# Side-chain recognition between a nanobody and a SWIM-type domain protein

The target was a SWIM-type domain-containing protein from the archaeal order Methanomicrobiales. Its site spanned strands, loops and helices, mixing acidic side chains with aromatic and aliphatic ones.

Target sequence: MINPWVLLQSEKRLTGEGRRAIIHAYQERGEKAILAAEHGNVKKYIDFWVVVGRRDEYIVEDGFCTCDDFLYRGGECWHSIAVRIARCCSLFEEFDLYYHEKGTGEQQTIYGDEQNV

Starting nanobody: EVQVVESGGGLVQPGGSLRLSCAASGFTFSPNDYAMAWYRQAPGNQHERVAIIFPGDEIRYPDSVKGRFTISRDNAKNTGYLQMNSLKSEDTAVYYCARIRLGREGGRILIYWGQGTQVTVSS

Here is the predicted structure of the unmutated complex.
């Protein structure tokens, strides 16, 4: 069994082997994490890593997430996995803005928001 | 409307201590709805987050202040604190408290800032 994080850190890309390793390790959470990273739902602001979900946004910080799954169960959620993939593979949008400044209209992405109604 | 007010800043010598307070008012909340963070900004620099406490009391510090700064809160008083020990000249900055409403139930994350309190570390 290949540790997916060793592989992703060495490859710096999300390869087919990397995808398979993540899905094997995390099942559905791995699938959701891969989709989020590849569809531009992982964003880096000056102060936060943020994952955009269907209706909400979540702060992710060094193995911590503000989602209900992490806050109440303590396990790795798909948001944390997505950020980890995105950091290893450069699959994130980076903004030279603090999170609260994104509401000024010029930095809004639409990748996941229309689909999350 | 949520209002946030910092206090407790001042002039202190290197190696000294200060305790900042973050009083908040005007929010309808559960403790599970808000996180609290402290940021600082020195002239010519971007903001640096120096502490954050999440619901359930998960706390994070950057390496620059870890072991010297301690964030805490008193939910009964809607007040948070930053204890700063072993202060260095590079800790000189305006310190801001942020109250962060988590984006539960179809909301996005909202951040409410105070006006800041000056901390100056000088011999």
């Amino acid at each position: 069994m290949i540790n997916p994080w060793v592989l992703l850190q060495s490859e710096k890309r999300l390869t087919g082997e990397g995808r398979r390793a993540i899905i094997h390790a995390y099942q559905e959470r791995g699938e959701k994490a891969i989709l989020a990273a590849e569809h531009g739902n992982v964003k880096k602001y000056i102060d936060f890593w943020v994952v955009v979900g269907r209706r909400d946004e979540y702060i992710v910080e060094d193995g911590f997430c503000t989602c209900d799954d992490f806050l109440y169960r303590g396990g790795e959620c798909w948001h944390s996995i997505a950020v980890r993939i995105a950091r290893c593979c450069s699959l994130f949008e980076e903004f030279d803005l603090y999170y609260h400044e994104k509401g000024t209209g010029e930095q809004q992405t639409i990748y996941g928001d229309e689909q999350n109604v | 409307e949520v209002q946030v007010v910092e206090s407790g800043g001042g002039l202190v010598q290197p190696g000294g201590s200060l305790r900042l307070s973050c009083a908040a008012s005007g929010f309808t909340f559960s403790p599970n709805d808000y996180a609290m963070a402290w940021y600082r900004q020195a002239p010519g620099n971007q903001h640096e987050r120096v502490a954050i406490i999440f619901p359930g009391d998960e706390i994070r510090y950057p390496d620059s202040v870890k072991g010297r700064f301690t964030i805490s809160r008193d939910n009964a008083k809607n007040t948070g604190y930053l204890q700063m020990n072993s202060l260095k000249s590079e800790d000189t900055a305006v310190y801001y408290c942020a109250r962060i409403r988590l984006g539960r139930e179809g909301g996005r994350i909202l951040i409410y800032w105070g006006q800041g309190t000056q901390v100056t570390v000088s011999s």

Numbering is sequential along each chain and follows no antibody scheme. All structures and effects on binding were computational judgments from a predicted interface, not measurements. Each design was built on and compared with the reference, the best design up to that point, initially the starting nanobody.

## 1. Positions 54 and 108

Weaker binding was computed for glycine in place of Phe54 with tyrosine in place of Arg108. In the reference, Phe54 of CDR2 rested on target Ile59, Phe64 and Thr66, while Arg108 of CDR3 lay near the like charge of target Lys102. The variant had no reliable pose, and neither replacement could be blamed alone.

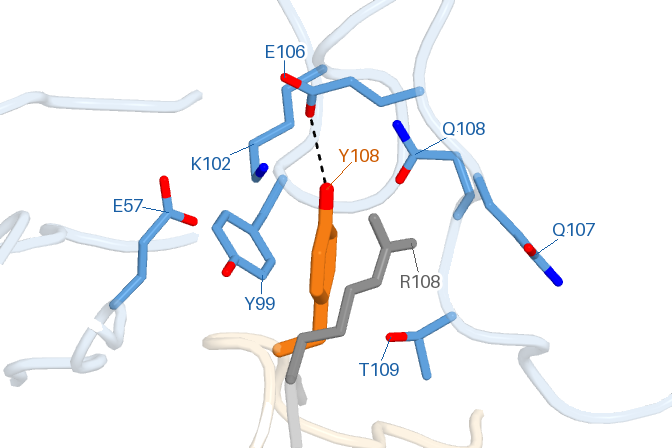
Tyrosine in place of Arg108, with the old side chain gray, the new one orange, and target residues including Glu57, Tyr99 and Lys102 blue. These views use one predicted model apiece and draw its polar contacts as dashes; some don't hold up in repeat predictions, and the text doesn't count them.

## 2. Position 54

With valine in place of Phe54, affinity was predicted to fall. The complex could not be modelled with confidence, but valine was presumably too short to cover the target patch that the ring had occupied.

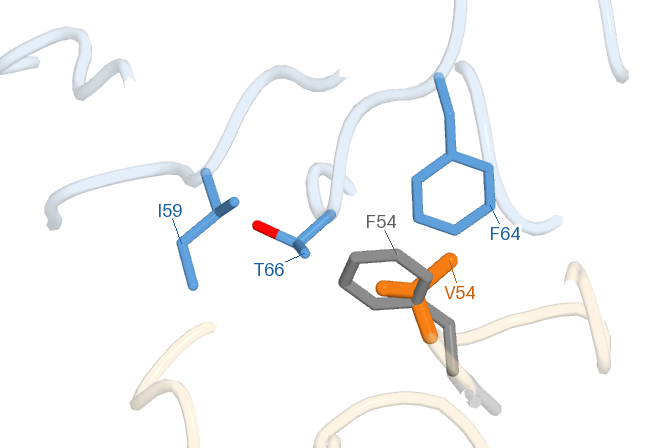
Valine in place of Phe54, laid onto the reference pose beside target Ile59, Phe64 and Thr66.

## 3. Position 108

The variant with tryptophan in place of Arg108 was expected to bind less strongly. Removing a positive charge near target Lys102 might have relieved repulsion, so the old contact did not explain the result, and no dependable new pose emerged.

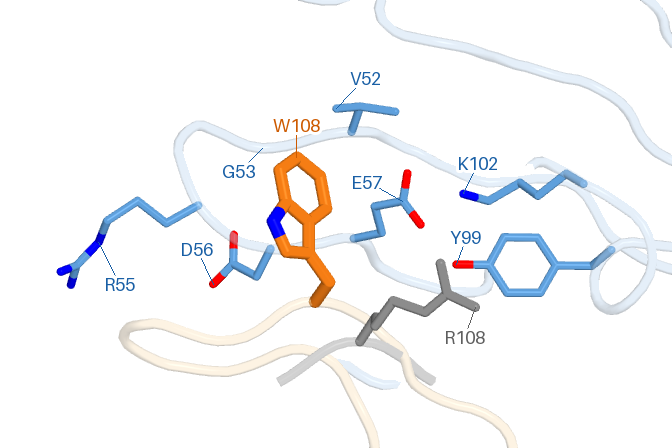
Tryptophan in place of Arg108, with target Arg55, Asp56, Glu57, Tyr99 and Lys102.

## 4. Positions 54 and 108

Computation gave weaker binding for methionine in place of Phe54 with tyrosine in place of Arg108. Methionine is hydrophobic but offers no flat ring to target Phe64. The pose was uncertain, and either replacement may have contributed.

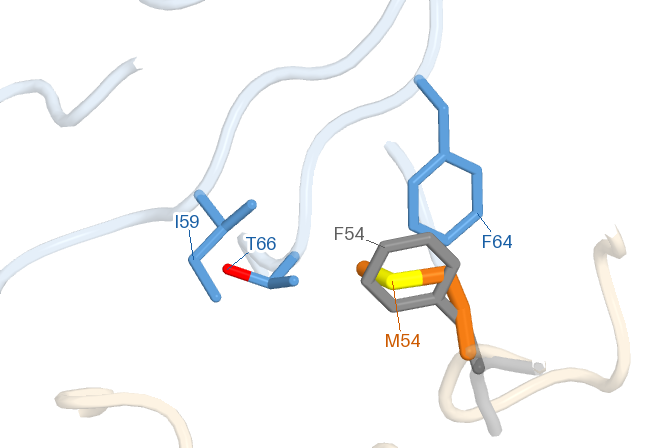
Methionine in place of Phe54, laid onto the reference pose beside target Ile59, Phe64 and Thr66.

## 5. Positions 54 and 109

When the binder carried methionine in place of both Phe54 and Ile109, its predicted affinity fell. Ile109 had nestled against target Glu57, Tyr58, Ile59 and Tyr99. Two packing residues became more flexible at once, perhaps explaining the lack of a well-defined complex.

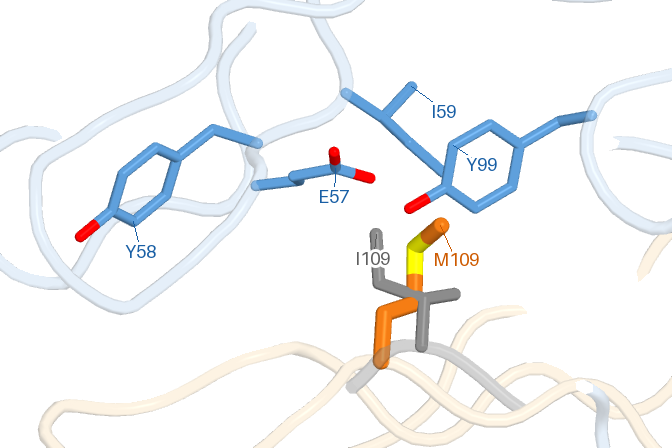
Methionine in place of Ile109, with target Glu57, Tyr58, Ile59 and Tyr99.

## 6. Positions 54 and 105

The variant with threonine in place of Phe54 and arginine in place of Glu105 was predicted to bind less strongly. Glu105 had only grazed target Asp56. Reversing its charge might have suited that acid, but the ring at 54 went too, and the binder could not be placed reliably.

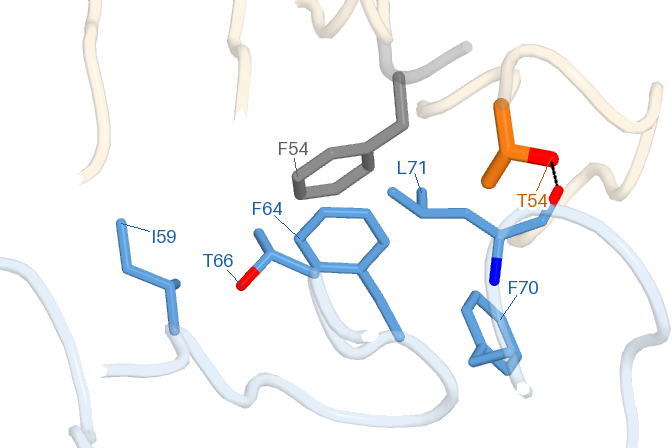
Threonine in place of Phe54, with target Ile59, Phe64, Thr66, Phe70 and Leu71.

## 7. Position 54

For threonine in place of Phe54 alone, the computed binding was weaker. This replacement thus sufficed to unsettle the pose. Like valine, threonine is small and branched, and probably left the target patch poorly covered.

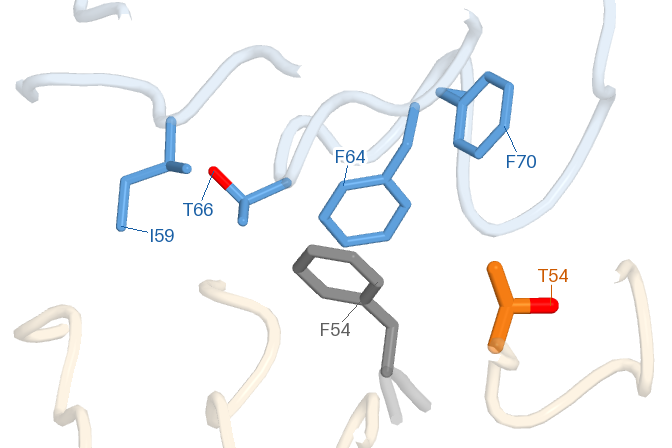
Threonine in place of Phe54, with target Ile59, Phe64, Thr66 and Phe70.

## 8. Positions 60 and 107

With lysine in place of Arg60 and isoleucine in place of Gly107, affinity was expected to drop. Arg60 had leaned on target Glu61, and the Gly107 backbone had hydrogen-bonded to target Asp56. Isoleucine may have constrained the loop, but no trustworthy pose showed this, and the two effects were not separated.

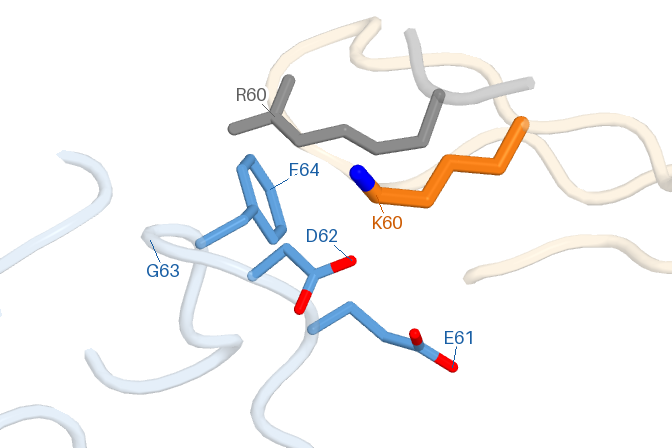
Lysine in place of Arg60, with target Glu61, Asp62, Gly63 and Phe64.

## 9. Position 58

The variant with glutamine in place of Glu58 was predicted to bind more strongly, and became the reference. Both side chains lay against target Phe64, so the benefit plausibly came from shedding a negative charge near an acidic surface. Binder Pro55 also gained contact with target Leu71, while binder Gly107 lost its bond to Asp56 and binder Ile109 its packing against target Tyr58.

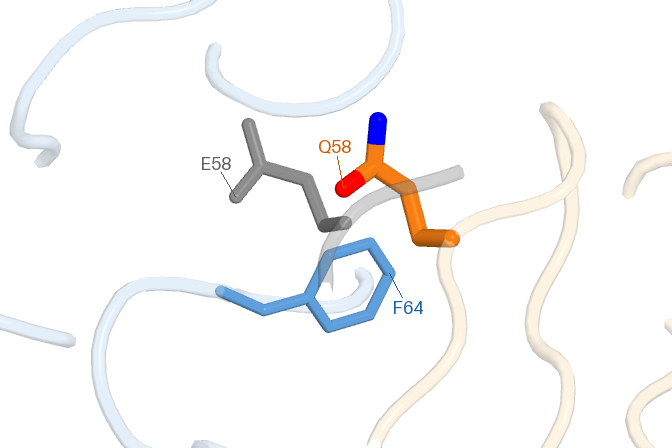
Glutamine in place of Glu58, with target Phe64.

## 10. Positions 55 and 100

Much weaker binding was computed for aspartate in place of Pro55 with valine in place of Ile100. Pro55 had rested on target Leu71, whereas Ile100 had only brushed target Phe48 and Ile59. A charge facing leucine was a plausible liability, though it was not tested alone and the new pose was unresolved.

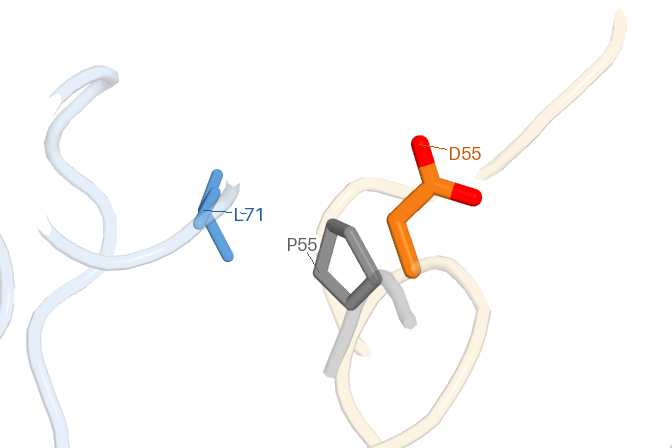
Aspartate in place of Pro55, laid onto the reference pose beside target Leu71.

## 11. Positions 102 and 103

When the binder carried isoleucine in place of Leu102 and tyrosine in place of Gly103, its modelled affinity fell. Isoleucine kept the contact with target Thr66, but tyrosine found no steady partner. The binder shifted, gaining contacts that included a salt bridge from its Arg60 to target Asp62. These apparently did not offset its Phe54 leaving target Ile59 and Thr66, and its Ile109 leaving target Glu57.

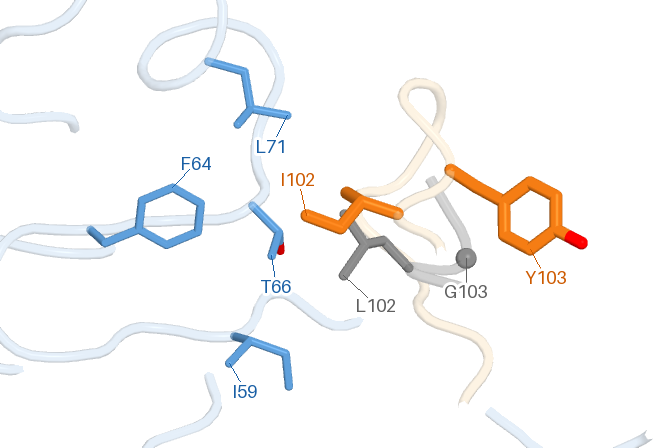
Isoleucine in place of Leu102 and tyrosine in place of Gly103, with target Ile59, Phe64, Thr66 and Leu71.

## 12. Positions 52 and 54

The variant with tryptophan in place of Ile52 and leucine in place of Phe54 was expected to bind far less strongly. Ile52 had fitted against target Phe48. Crowding there, loss of the neighbouring ring, or both may have left the binder without a credible pose.

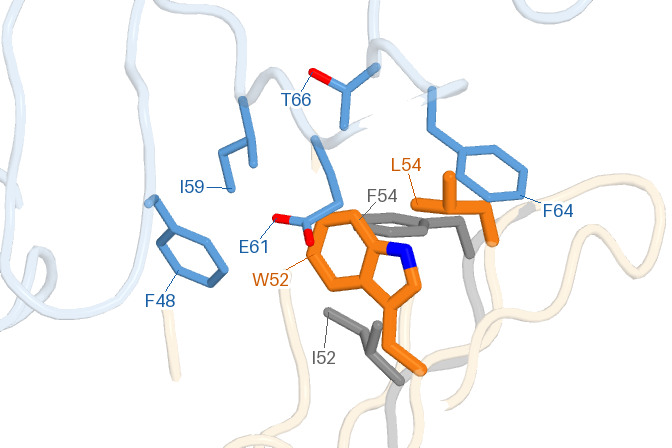
Tryptophan in place of Ile52 and leucine in place of Phe54, with target Phe48, Ile59, Glu61, Phe64 and Thr66.

## 13. Positions 54 and 56

For tyrosine in place of Phe54 with isoleucine in place of Gly56, the computed binding was tighter, and both were carried forward. Tyrosine kept the ring against target Ile59, Phe64 and Thr66 and added a hydrogen bond to target Glu61. Isoleucine reached target Leu71, where glycine had made no lasting contact. In the shifted pose, binder Arg60 also formed a salt bridge with target Asp62. Either replacement could have supplied the gain.

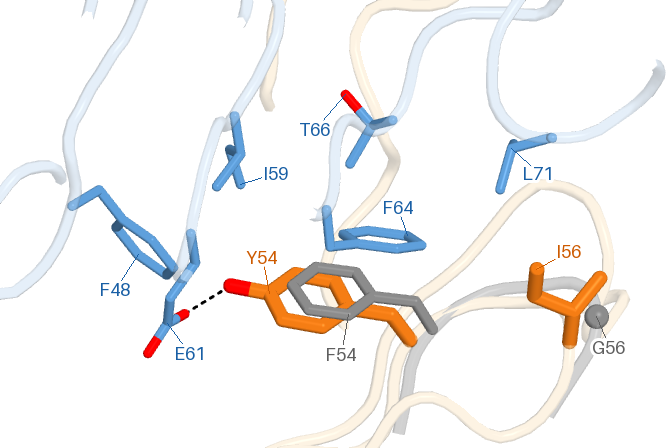
Tyrosine in place of Phe54 and isoleucine in place of Gly56, with target Ile59, Glu61, Phe64, Thr66 and Leu71.

## 14. Positions 58 and 106

With isoleucine in place of Gln58 and tyrosine in place of Gly106, affinity was predicted to decline. Isoleucine still met target Phe64, but tyrosine held no contact where glycine had skimmed target Arg55 and Asp56. Binder Arg60 lost contacts with target Glu61 and Asp62, possibly part of the cost.

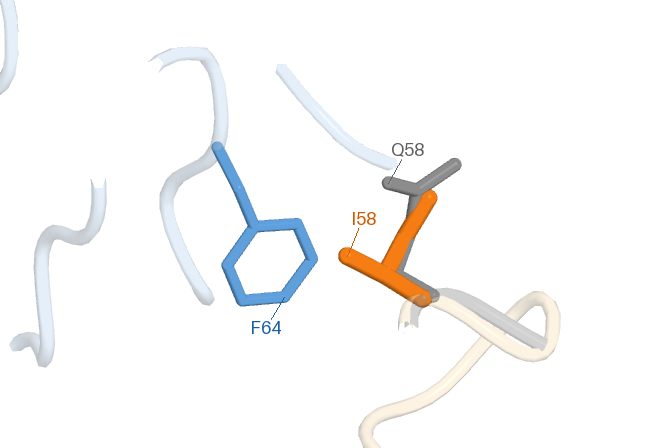
Isoleucine in place of Gln58, with target Phe64.

## 15. Position 54

The variant with isoleucine in place of Tyr54 was modelled as binding far less strongly. It lacked both the ring and the hydroxyl suited to target Glu61, and gave no convincing complex. Hydrophobicity alone seemed insufficient here.

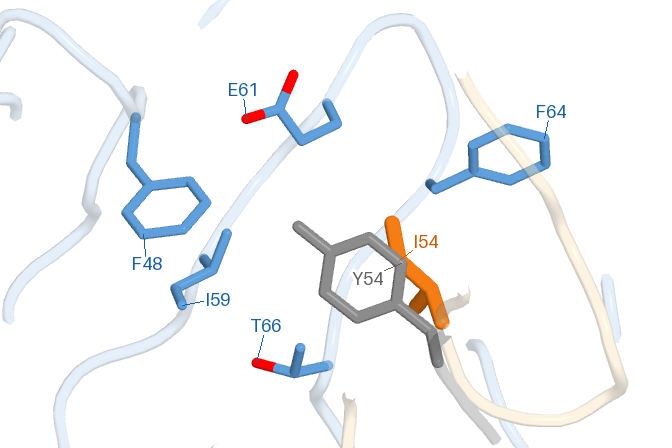
Isoleucine in place of Tyr54, with target Phe48, Ile59, Glu61, Phe64 and Thr66.

## 16. Position 103

For arginine in place of Gly103, computation gave tighter binding, and the design became the reference. Glycine had scarcely met the target, whereas arginine formed a salt bridge with target Asp68 and a hydrogen bond to the backbone of target Thr66. Its charge and reach probably offered what tyrosine had not. As the pose shifted, binder Glu105 paired with target Arg55, and binder Arg108 hydrogen-bonded to target Tyr99.

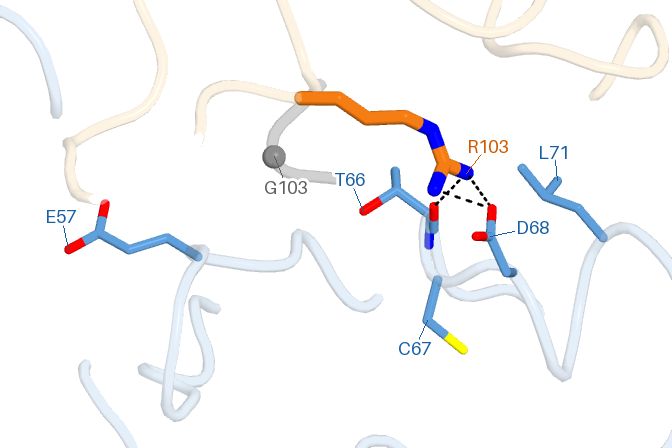
Arginine in place of Gly103, with target Thr66, Cys67, Asp68 and Leu71.

## 17. Position 108

When the binder carried leucine in place of Arg108, its expected affinity fell. Arginine had lain along target Glu57, Tyr99 and Lys102, hydrogen-bonding to the latter two. Leucine touched target Glu57 and Glu106 in an altered pose, but its side chain could form no such bonds, a likely reason for the decline.

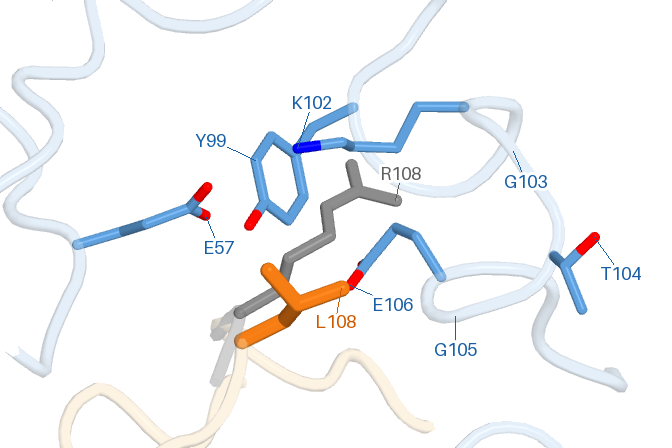
Leucine in place of Arg108, with target Glu57, Tyr99, Lys102 and Glu106.

## 18. Positions 58 and 105

The variant with phenylalanine in place of Gln58 and glycine in place of Glu105 was predicted to bind more strongly, and both were kept. The ring extended the contact with target Phe64 to Glu61 and Gly63. Position 105 exchanged a salt bridge with target Arg55 for a backbone hydrogen bond to target Asp56, and the pose moved. Broader packing, a freer loop or both may have helped.

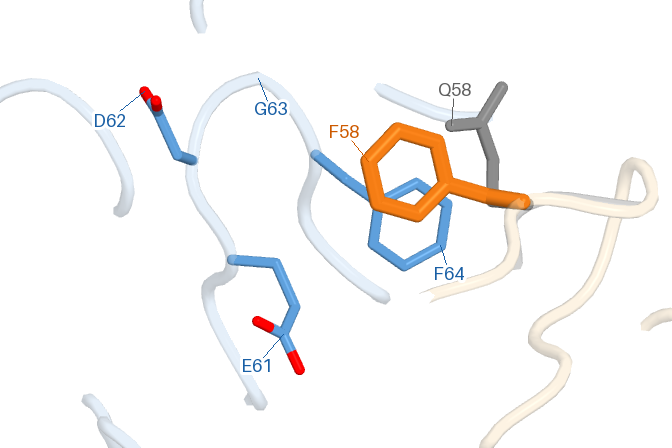
Phenylalanine in place of Gln58, with target Glu61, Asp62, Gly63 and Phe64.

## The resulting interface

Design 18 was the best overall, with a confidently modelled interface and predicted binding far better than that of the start. It differed by Tyr54, Ile56, Phe58, Arg103 and Gly105.

Final nanobody: EVQVVESGGGLVQPGGSLRLSCAASGFTFSPNDYAMAWYRQAPGNQHERVAIIYPIDFIRYPDSVKGRFTISRDNAKNTGYLQMNSLKSEDTAVYYCARIRLRRGGGRILIYWGQGTQVTVSS

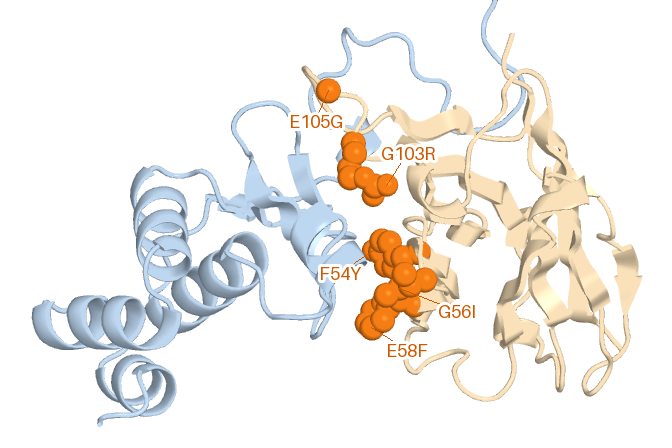
The final complex, with the target pale blue, the binder pale orange and side chains differing from the start as orange spheres.

In CDR2, the predictions favored an aromatic ring at 54 over target Ile59, Phe64 and Thr66, with tyrosine also reaching Glu61. The best design flanked it with an aliphatic residue at 56 against target Leu71 and an uncharged aromatic one at 58, although each arrived in a paired replacement. In CDR3 they favored arginine at 103 for target Asp68 and at 108 for target Tyr99, with glycines at 105 to 107 and isoleucine at 109. Framework Tyr39, His47, Arg49 and Trp113 also made contacts but were never varied.

The predictions disfavored nonaromatic residues at 54, glutamate at 58 and hydrophobic replacements at 108. On the weaker evidence of paired replacements, they also argued against aspartate at 55 and added bulk at 52, 106 or 107.